A binder for this site has to solve two chemical problems at once: cover a largely nonpolar helix face, and satisfy the backbone hydrogen-bonding groups along the edge of a neighbouring β-strand. The target is late endosomal/lysosomal adaptor and MAPK and MTOR activator 4 (LAMTOR4) from Endopterygota, and the binder is a 126-residue nanobody.

Target sequence: MLDLDKIENSTGYLVLNEEGAVLSSHGDLQNDEKTANIVFGLVSLVDTVDPAVFPKHGCQKIAIVFDEFSYTICQSNKKIYVVKRWTNGNGGDLIDIGS

Starting nanobody: EVQLVESGGGLVQPGGSLRLSCAASGRTIGGFLLAWYRQAPGKGRELVAGINPGGSTYYADSVKGRFTISRDNAKNTLYLQMNSLRPEDTAVYYCAAFRITPDPPRDEIILRLLYWGQGTLVTVSS

Structure prediction before any mutation:
């Protein structure tokens, strides 16, 4: 079982069913059905790659990497767990100019 | 470095057809996972169709049976044939290329977005 609370640099998460419907959401991904649809489609494309090359033995992780953030995905117990993480710890971006 | 340039957008009546092209330059795209996305006015981006390196395809439910994704590795080009177009298909269409890297010892697959096109506008209106 993926422990969503222990993933480093997590900014949000989604839990989807096998059909891509959002079962729960949190943080930056709260109620983000657009991102859920994108992730579900990319996971489906990865899942259709030859199983002889990518055998599925329990939780198989998928990392979808963009320039500034990534998703870590694990499929287990007929659910899709999606965690959004930022890829750099740029402390400058955390400085609130308004404060 | 690879550049992706979309073309083939335009104004078309409902029920019409268009073929979008995404030409790549710089290097071949045959080993990439390729996708078409669209963004309608006032909406977020949605995945329309994808094709993995093995040739398997994915289609969003809203376009199944009407759109066909394909690639021509000799021309280094990705296509989207769009038939039976509807007003809700109006959007800017983008192509994207992802590198897919298996890591079987860690039971992990890495899908990295490398290239993203600038978009081509499709307007479906009577």
């Amino acid at each position: 079982m993926l422990d969503l609370d222990k993933i480093e640099n997590s900014t949000g998460y989604l839990v989807l069913n096998e059909e891509g419907a959002v079962l729960s959401s949190h943080g930056d991904l709260q109620n983000d059905e657009k991102t859920a649809n994108i992730v579900f489609g990319l996971v489906s494309l990865v899942d259709t790659v030859d199983p002889a090359v990518f055998p599925k033995h329990g939780c198989q992780k998928i990392a979808i990497v963009f320039d500034e953030f990534s998703y870590t995905i694990c499929q287990s117990n007929k659910k899709i767990y999606v965690v959004k993480r930022w890829t750099n710890g740029n402390g400058g971006d955390l400085i609130d100019i308004g404060s | 470095e690879v550049q992706l340039v979309e073309s083939g957008g335009g104004l078309v009546q409902p029920g019409g057809s268009l073929r979008l092209s995404c030409a790549a330059s710089g290097r071949t795209i045959g080993g990439f996972l390729l996708a078409w996305y669209r963004q309608a006015p006032g909406k977020g981006r949605e995945l329309v169709a994808g094709i993995n390196p093995g040739g398997s395809t994915y289609y969003a439910d809203s376009v199944k049976g009407r759109f066909t994704i394909s690639r021509d590795n000799a021309k280094n080009t990705l296509y989207l044939q769009m038939n039976s177009l509807r007003p809700e298909d109006t959007a800017v269409y983008y192509c994207a290329a992802f590198r897919i890297t298996p890591d079987p010892p860690r039971d992990e697959i890495i899908l990295r977005l490398l290239y993203w096109g600038q978009g081509t506008l499709v307007t479906v209106s009577s």

All structures, and the effect of every swap, are computed rather than measured. Residues are numbered sequentially along each chain, not by an antibody scheme, and swaps are always in the binder.

In the starting model, binder residues L33, Y37, L47, N52 and Y58 lie against the target helix that carries I38, G41 and L45. CDR3 runs beside the target strand, where binder D107, I109, L111 and L113 pair backbone to backbone with target K61, A63 and V65. Each variant is made from and compared with the current lead, which is initially this design.

With L33→W and I51→Y together, the modelled interaction gets weaker. In CDR1, L33 touches only target L45, whereas the tryptophan also reaches T48 and V49. In CDR2, position 51 gives up its marginal contact with target L45. The nanobody shifts, losing the hydrogen bond from its N52 to the target L45 backbone and the contact between its F98 and target F66. The added bulk may be displacing the binder from its seat.

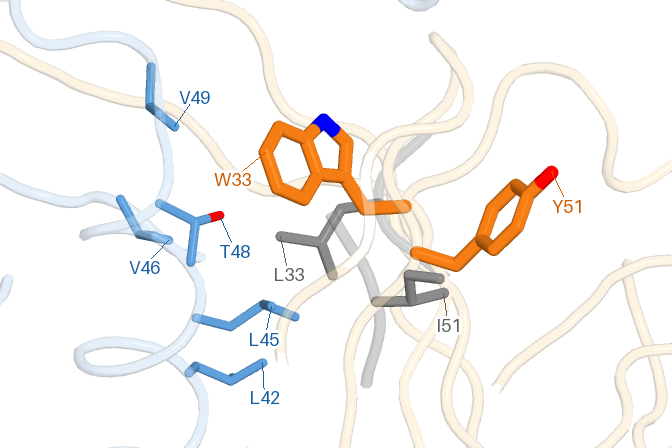
L33→W and I51→Y near target L45, T48 and V49, with old side chains in gray, new ones in orange and target residues in blue. Here and below, any dashes link polar atoms that lie close in one sampled model; a bond that most other predictions lack is treated as absent in the text.

Combining L33→Y with S56→Y leaves predicted binding about unchanged. Y33 leaves target L45 for V49 and D50, hydrogen bonding to the latter. CDR2 residue 56, which only grazes the helix as serine, now rests on target V49. The pose moves, and binder N52 trades its hydrogen bonds to target L45 and T48 for bonding to the V49 backbone, so gains and losses seem to cancel.

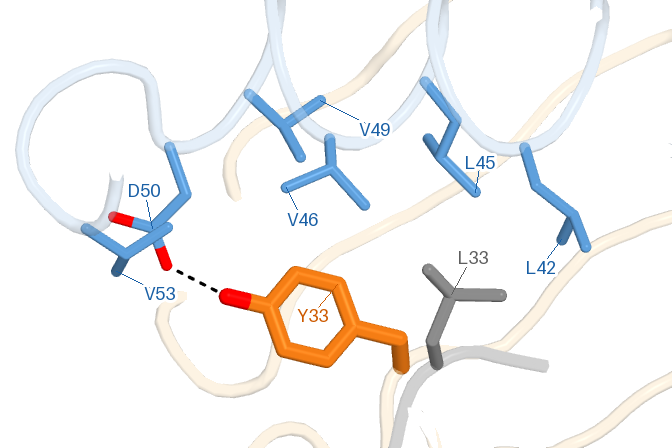
L33→Y beside target L45, V49 and D50.

The variant carrying R112→V and L113→W in CDR3 is a poorer predicted binder. The strand pairing slips by one residue: V112 takes over the backbone bonds to target A63 and V65 from binder L111, and binder I110 assumes the role of I109. W113 touches target V65 but lacks the leucine's backbone bond and its contact with target F66. Binder N52 also loses its hydrogen bonds to the helix, suggesting that the new register suits the rest of the interface less well.

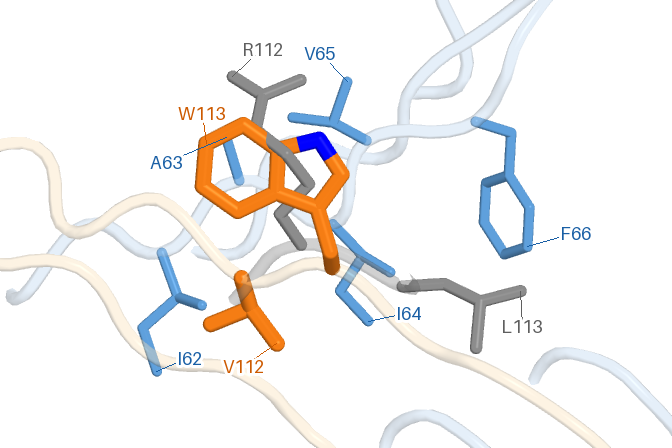
R112→V and L113→W along target I62 to F66.

For D107→L with L113→V, the predicted effect is neutral. The side chain at 107 moves from target Q60 to P55 while its backbone stays bonded to K61. V113, like the leucine, bonds to target V65 and touches F66. Both ends of this CDR3 segment appear tolerant as long as the pairing survives.

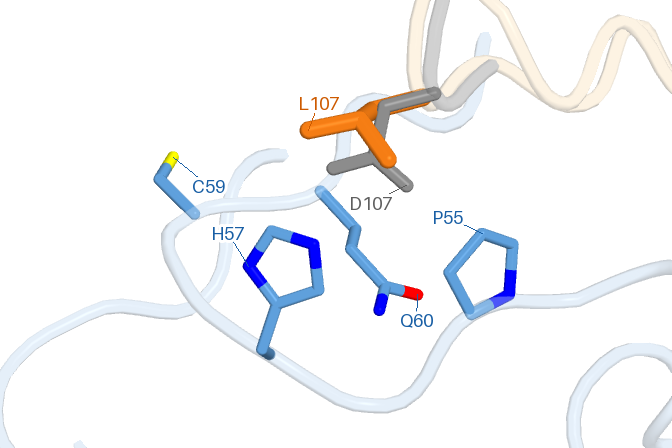
D107→L near target P55, H57, C59 and Q60.

Pairing Y58→L with L113→V reduces predicted binding. The CDR2 tyrosine spans target G41 and L45, but leucine reaches only L45, while V113 again keeps the contacts of its position. Glycine leaves a flat patch on a helix that a ring can cover, so losing the ring is a plausible cause, though that swap is not tested alone.

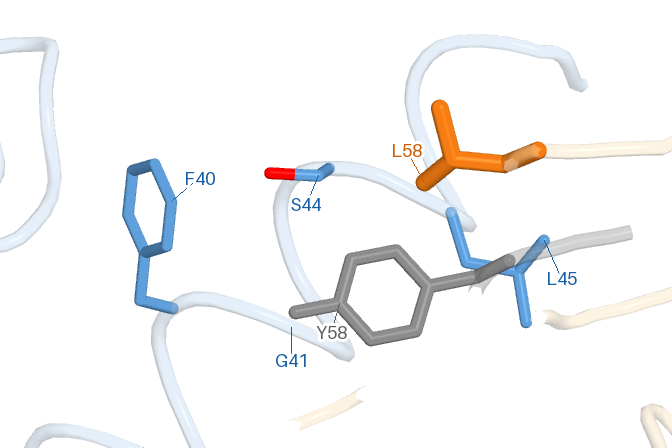
Y58→L facing target G41, S44 and L45.

P104→L and L111→F, both in CDR3, are together expected to reduce affinity. In the current lead, P104 has no lasting contact with the target, while L111 sits among target L42, V46 and I64, where helix meets strand. The variant cannot be placed reliably on the target, so its contacts are unknown. Phenylalanine may crowd that groove, or the loop may need its proline.

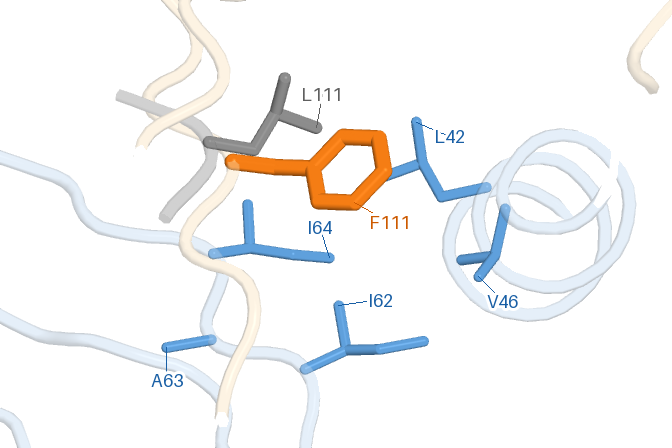
L111→F among target L42, V46 and I64.

On its own, F98→I weakens the modelled interaction. The ring near the base of CDR3 bridges target L42 and F66, whereas the shorter, branched isoleucine makes no consistent contact. The backbone bond between binder L113 and target V65 also disappears, which suggests that the ring helps hold that end of the pairing in place.

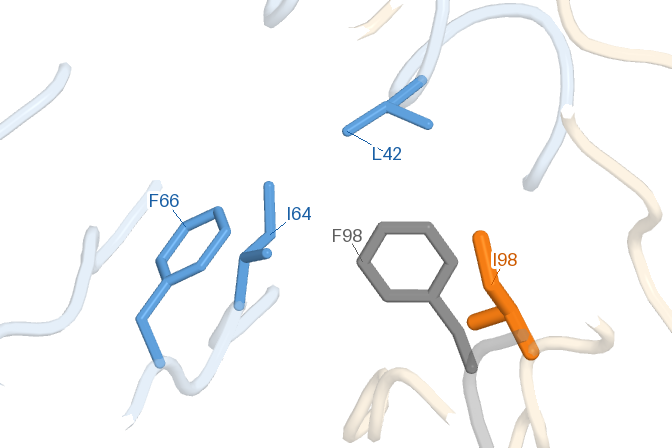
F98→I near target L42, I64 and F66.

With G50→A and E108→L, predicted binding is improved. Position 50 in CDR2 only brushes target L45 as either residue. In CDR3, the glutamate lies against target K61 with no salt bridge, and leucine keeps that contact while adding I62. Binder Y58 also gains a hydrogen bond to target N37. A nonpolar side chain may suit this strand surface, including the hydrocarbon stem of the lysine, although the two swaps are not separated. Both are carried into the current lead.

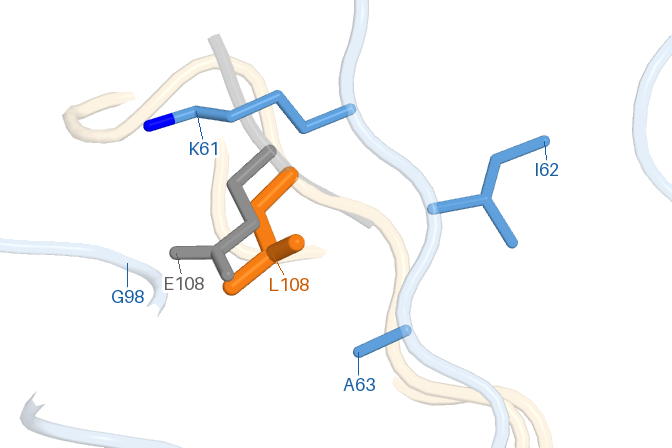
E108→L beside target K61, I62 and A63.

The single swap R106→T has a negative predicted effect. This CDR3 arginine makes only glancing contact with target K61 and I95, and threonine makes none that persists. The bond from binder Y58 to target N37 is lost too, but such small changes do not clearly explain the result.

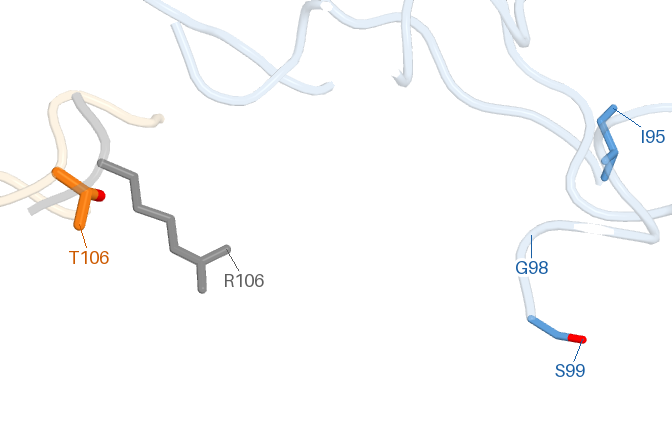
R106→T near target I95, G98 and S99.

Y58→D together with L108→F makes a much poorer predicted binder. F108 extends the leucine's contacts to target A63, T72 and L94. D58 keeps target L45 but loses G41 and the bond to N37, and the pose shifts, drawing binder F98 off target L42. A carboxylate is probably costly against a nonpolar helix face, though the larger ring at 108 may contribute. Broader contact at one position does not ensure a better design.

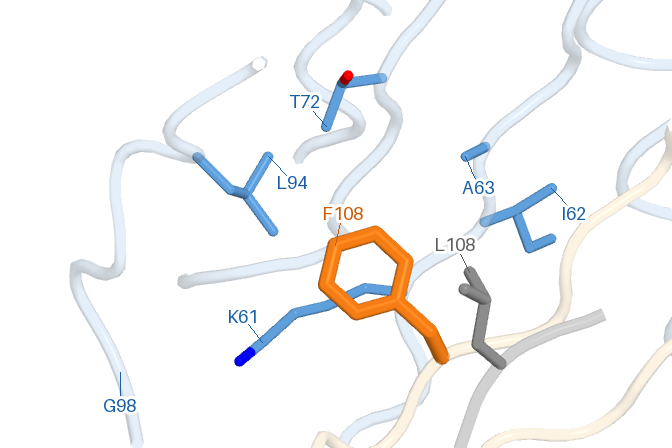
L108→F among target K61, I62, A63, T72 and L94.

When L108→H accompanies I109→L, the modelled interaction gets weaker. Histidine stays on target K61 but exchanges I62 for L94. L109 retains the backbone pairing and target V46, and replaces contact with Q60 by V49, F54 and I62. The contacts offer no clear cause; greater polarity at 108 or altered branching at 109 could be responsible.

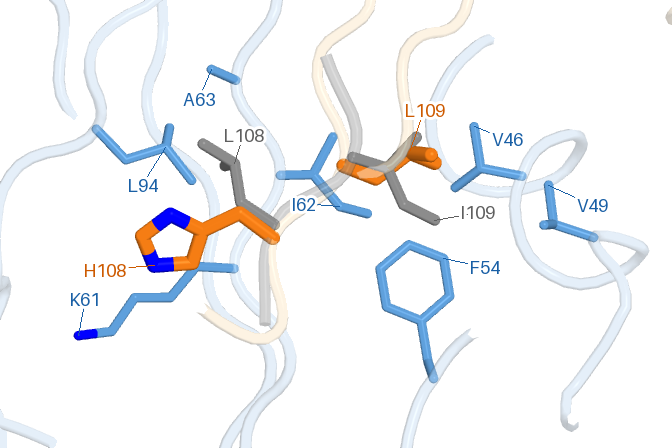
I109→L and L108→H with target V46, F54, K61, I62 and L94.

N52→R in CDR2 is expected to reduce affinity. Arginine preserves the asparagine's hydrogen bonds to target T48 and the L45 backbone, and also leans on L45. Elsewhere, binder Y37, Y58 and F98 lose their links to target I38, N37 and L42 respectively, and binder K43 comes close to the similarly charged target K34. Accommodating the long side chain appears to disturb the fit along the helix.

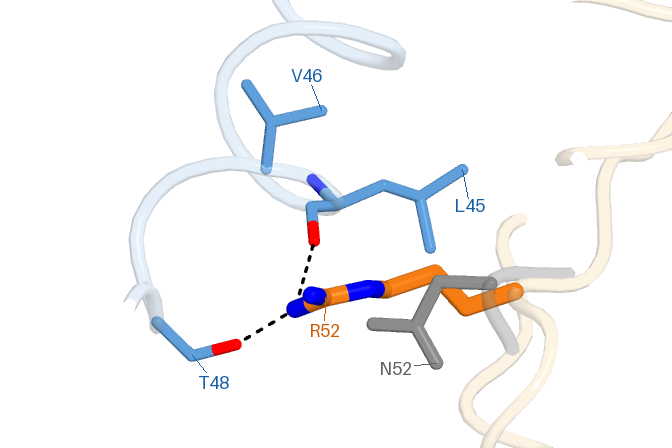
N52→R beside target L45, V46 and T48.

After L113→A, predicted binding is essentially unchanged. Alanine keeps the backbone bond to target V65 and still touches F66. Binder W116 also comes against target F66, while binder L111 loses target L42. This supports the idea that position 113 contributes mainly through its backbone.

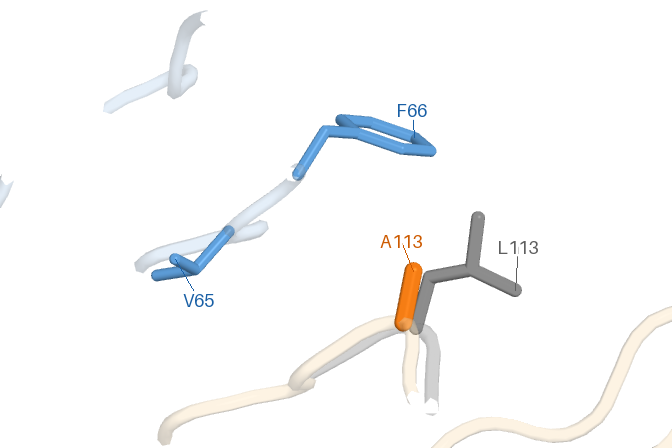
L113→A next to target V65 and F66.

The predicted effect of N52→V with Y58→E is negative. Valine lies against target L45 and V49, but its side chain cannot form the asparagine's hydrogen bonds. Glutamate still covers target G41 and L45, yet loses the bond to N37 and brings a charge to a nonpolar patch. Either change could account for the outcome.

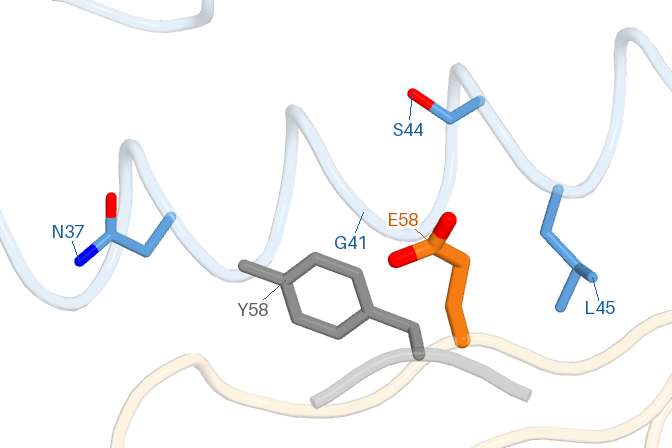
Y58→E facing target N37, G41 and L45.

With F98→Y alone, the modelled interaction gets stronger. Tyrosine bridges target L42 and F66 just as phenylalanine does, consistent with this position suiting an aromatic ring. The hydroxyl gains no hydrogen bond to the target, and binder Y58 loses its bond to target N37, so the contacts do not explain the gain. Y98 joins A50 and L108 in the current lead.

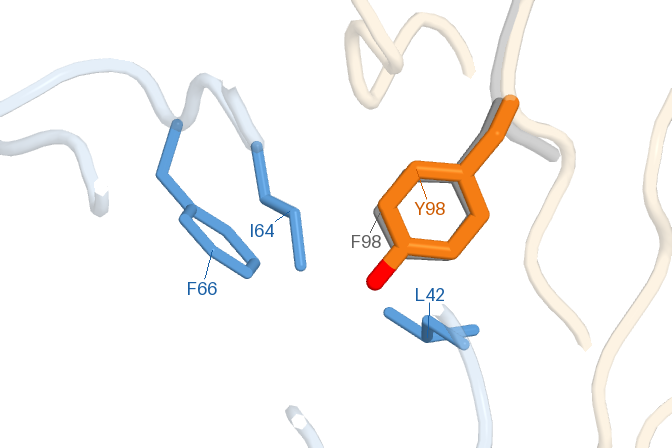
F98→Y near target L42, I64 and F66.

L33→I combined with A50→G, which restores the starting glycine, gives a better predicted binder. Locally little changes: residue 33 still rests on target L45, and residue 50 still skims it. Farther away, binder S56 gains a hydrogen bond to the target T48 backbone and binder P102 and P104 meet target H57, while binder L108 loses target I62. A subtle reseating may be responsible, but neither swap can be credited alone. This variant becomes the current lead.

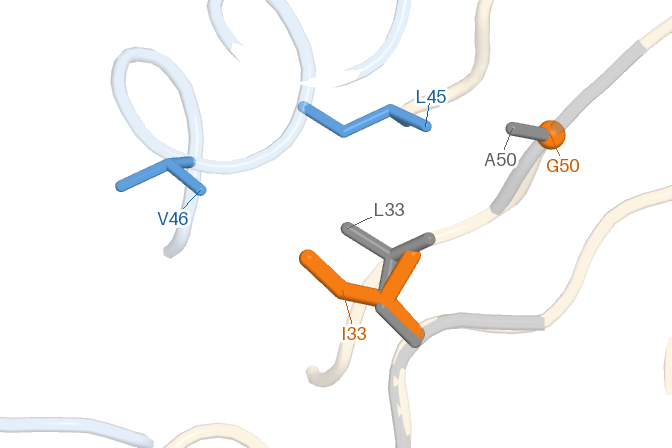
L33→I and A50→G by target L45 and V46, with the earlier binder laid onto the new pose.

S56→T with Y98→G sharply reduces predicted binding. Threonine touches target L45 instead of bonding to the T48 backbone. Glycine removes the ring between target L42 and F66, binder Y37 leaves target I38, and binder L113 loses its backbone bond to target V65. That bond also breaks with isoleucine at 98, again suggesting that the ring supports the pairing, although T56 may add to the cost.

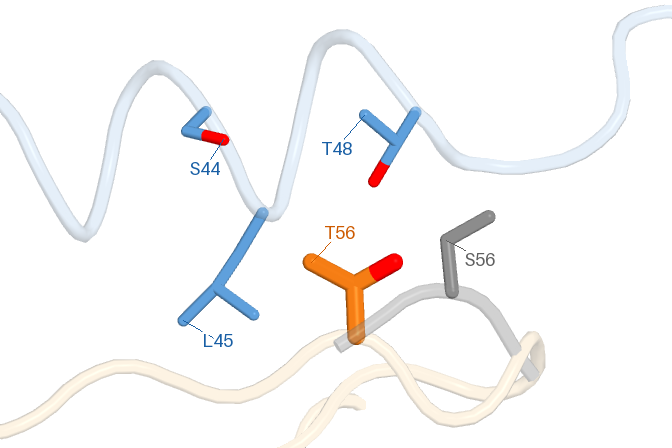
S56→T near target S44, L45 and T48.

D107→Y is expected to leave affinity about the same. The aspartate lies against target C59, Q60 and K61. Tyrosine gives up that packing but pairs through its backbone with target Q60 and K61, while binder P104 loses target H57. As with leucine here, the preserved main-chain bonding seems to matter more than the side chain, and the current lead keeps D107.

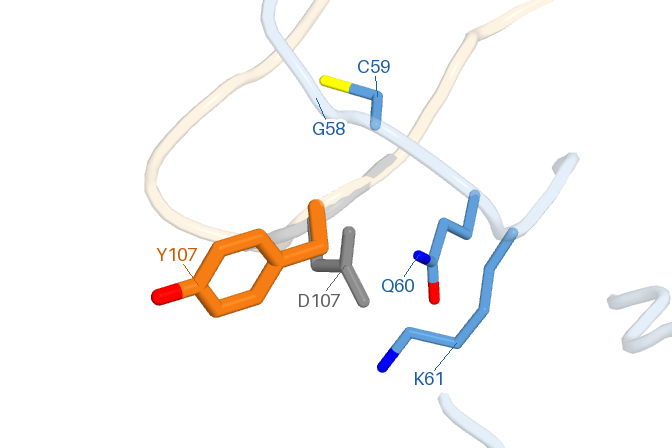
D107→Y beside target G58, C59, Q60 and K61.

The best design overall carries L33→I, F98→Y and E108→L, with glycine at 50 as in the start. It is a far better predicted binder than the starting nanobody, and its interface is modelled with confidence.

Final sequence: EVQLVESGGGLVQPGGSLRLSCAASGRTIGGFILAWYRQAPGKGRELVAGINPGGSTYYADSVKGRFTISRDNAKNTLYLQMNSLRPEDTAVYYCAAYRITPDPPRDLIILRLLYWGQGTLVTVSS

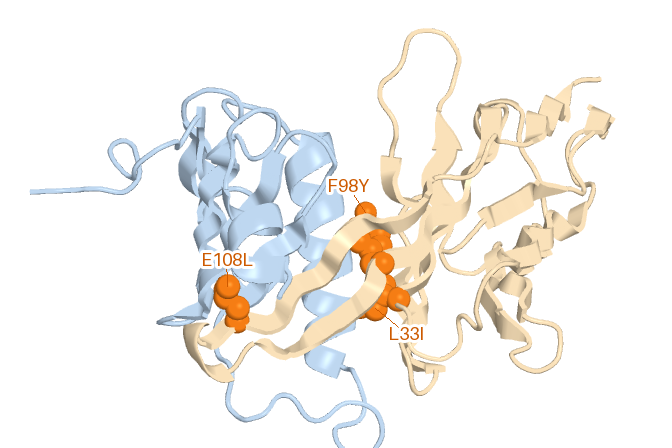
The whole final complex, with the target in pale blue, the binder in pale orange and side chains that differ from the start as orange spheres.

The predictions favor a binder whose CDR3 extends the target's sheet, with the backbone at 107, 109, 111 and 113 paired to target K61, A63 and V65. Aliphatic side chains at 109 and 111 fill the nonpolar surface formed by target L42, V46, F54 and I64, and the best design lays leucine at 108 across the strand. Position 98 needs an aromatic ring between target L42 and F66, preferably tyrosine. Along the helix, the favored combination has isoleucine at 33 on target L45, a compact hydrogen-bonding asparagine at 52 by target T48, and tyrosine at 58 over target G41. Position 107 accepts varied side chains, and 113 accepts smaller ones.

The predictions argue against removing the ring at 98, putting arginine at 52 or replacing R106 with threonine. Paired swaps also caution, less directly, against acidic or aliphatic residues at 58, bulky rings at 111 or 113, and any added bulk that wins local contacts while disturbing the strand register or the fit along the helix.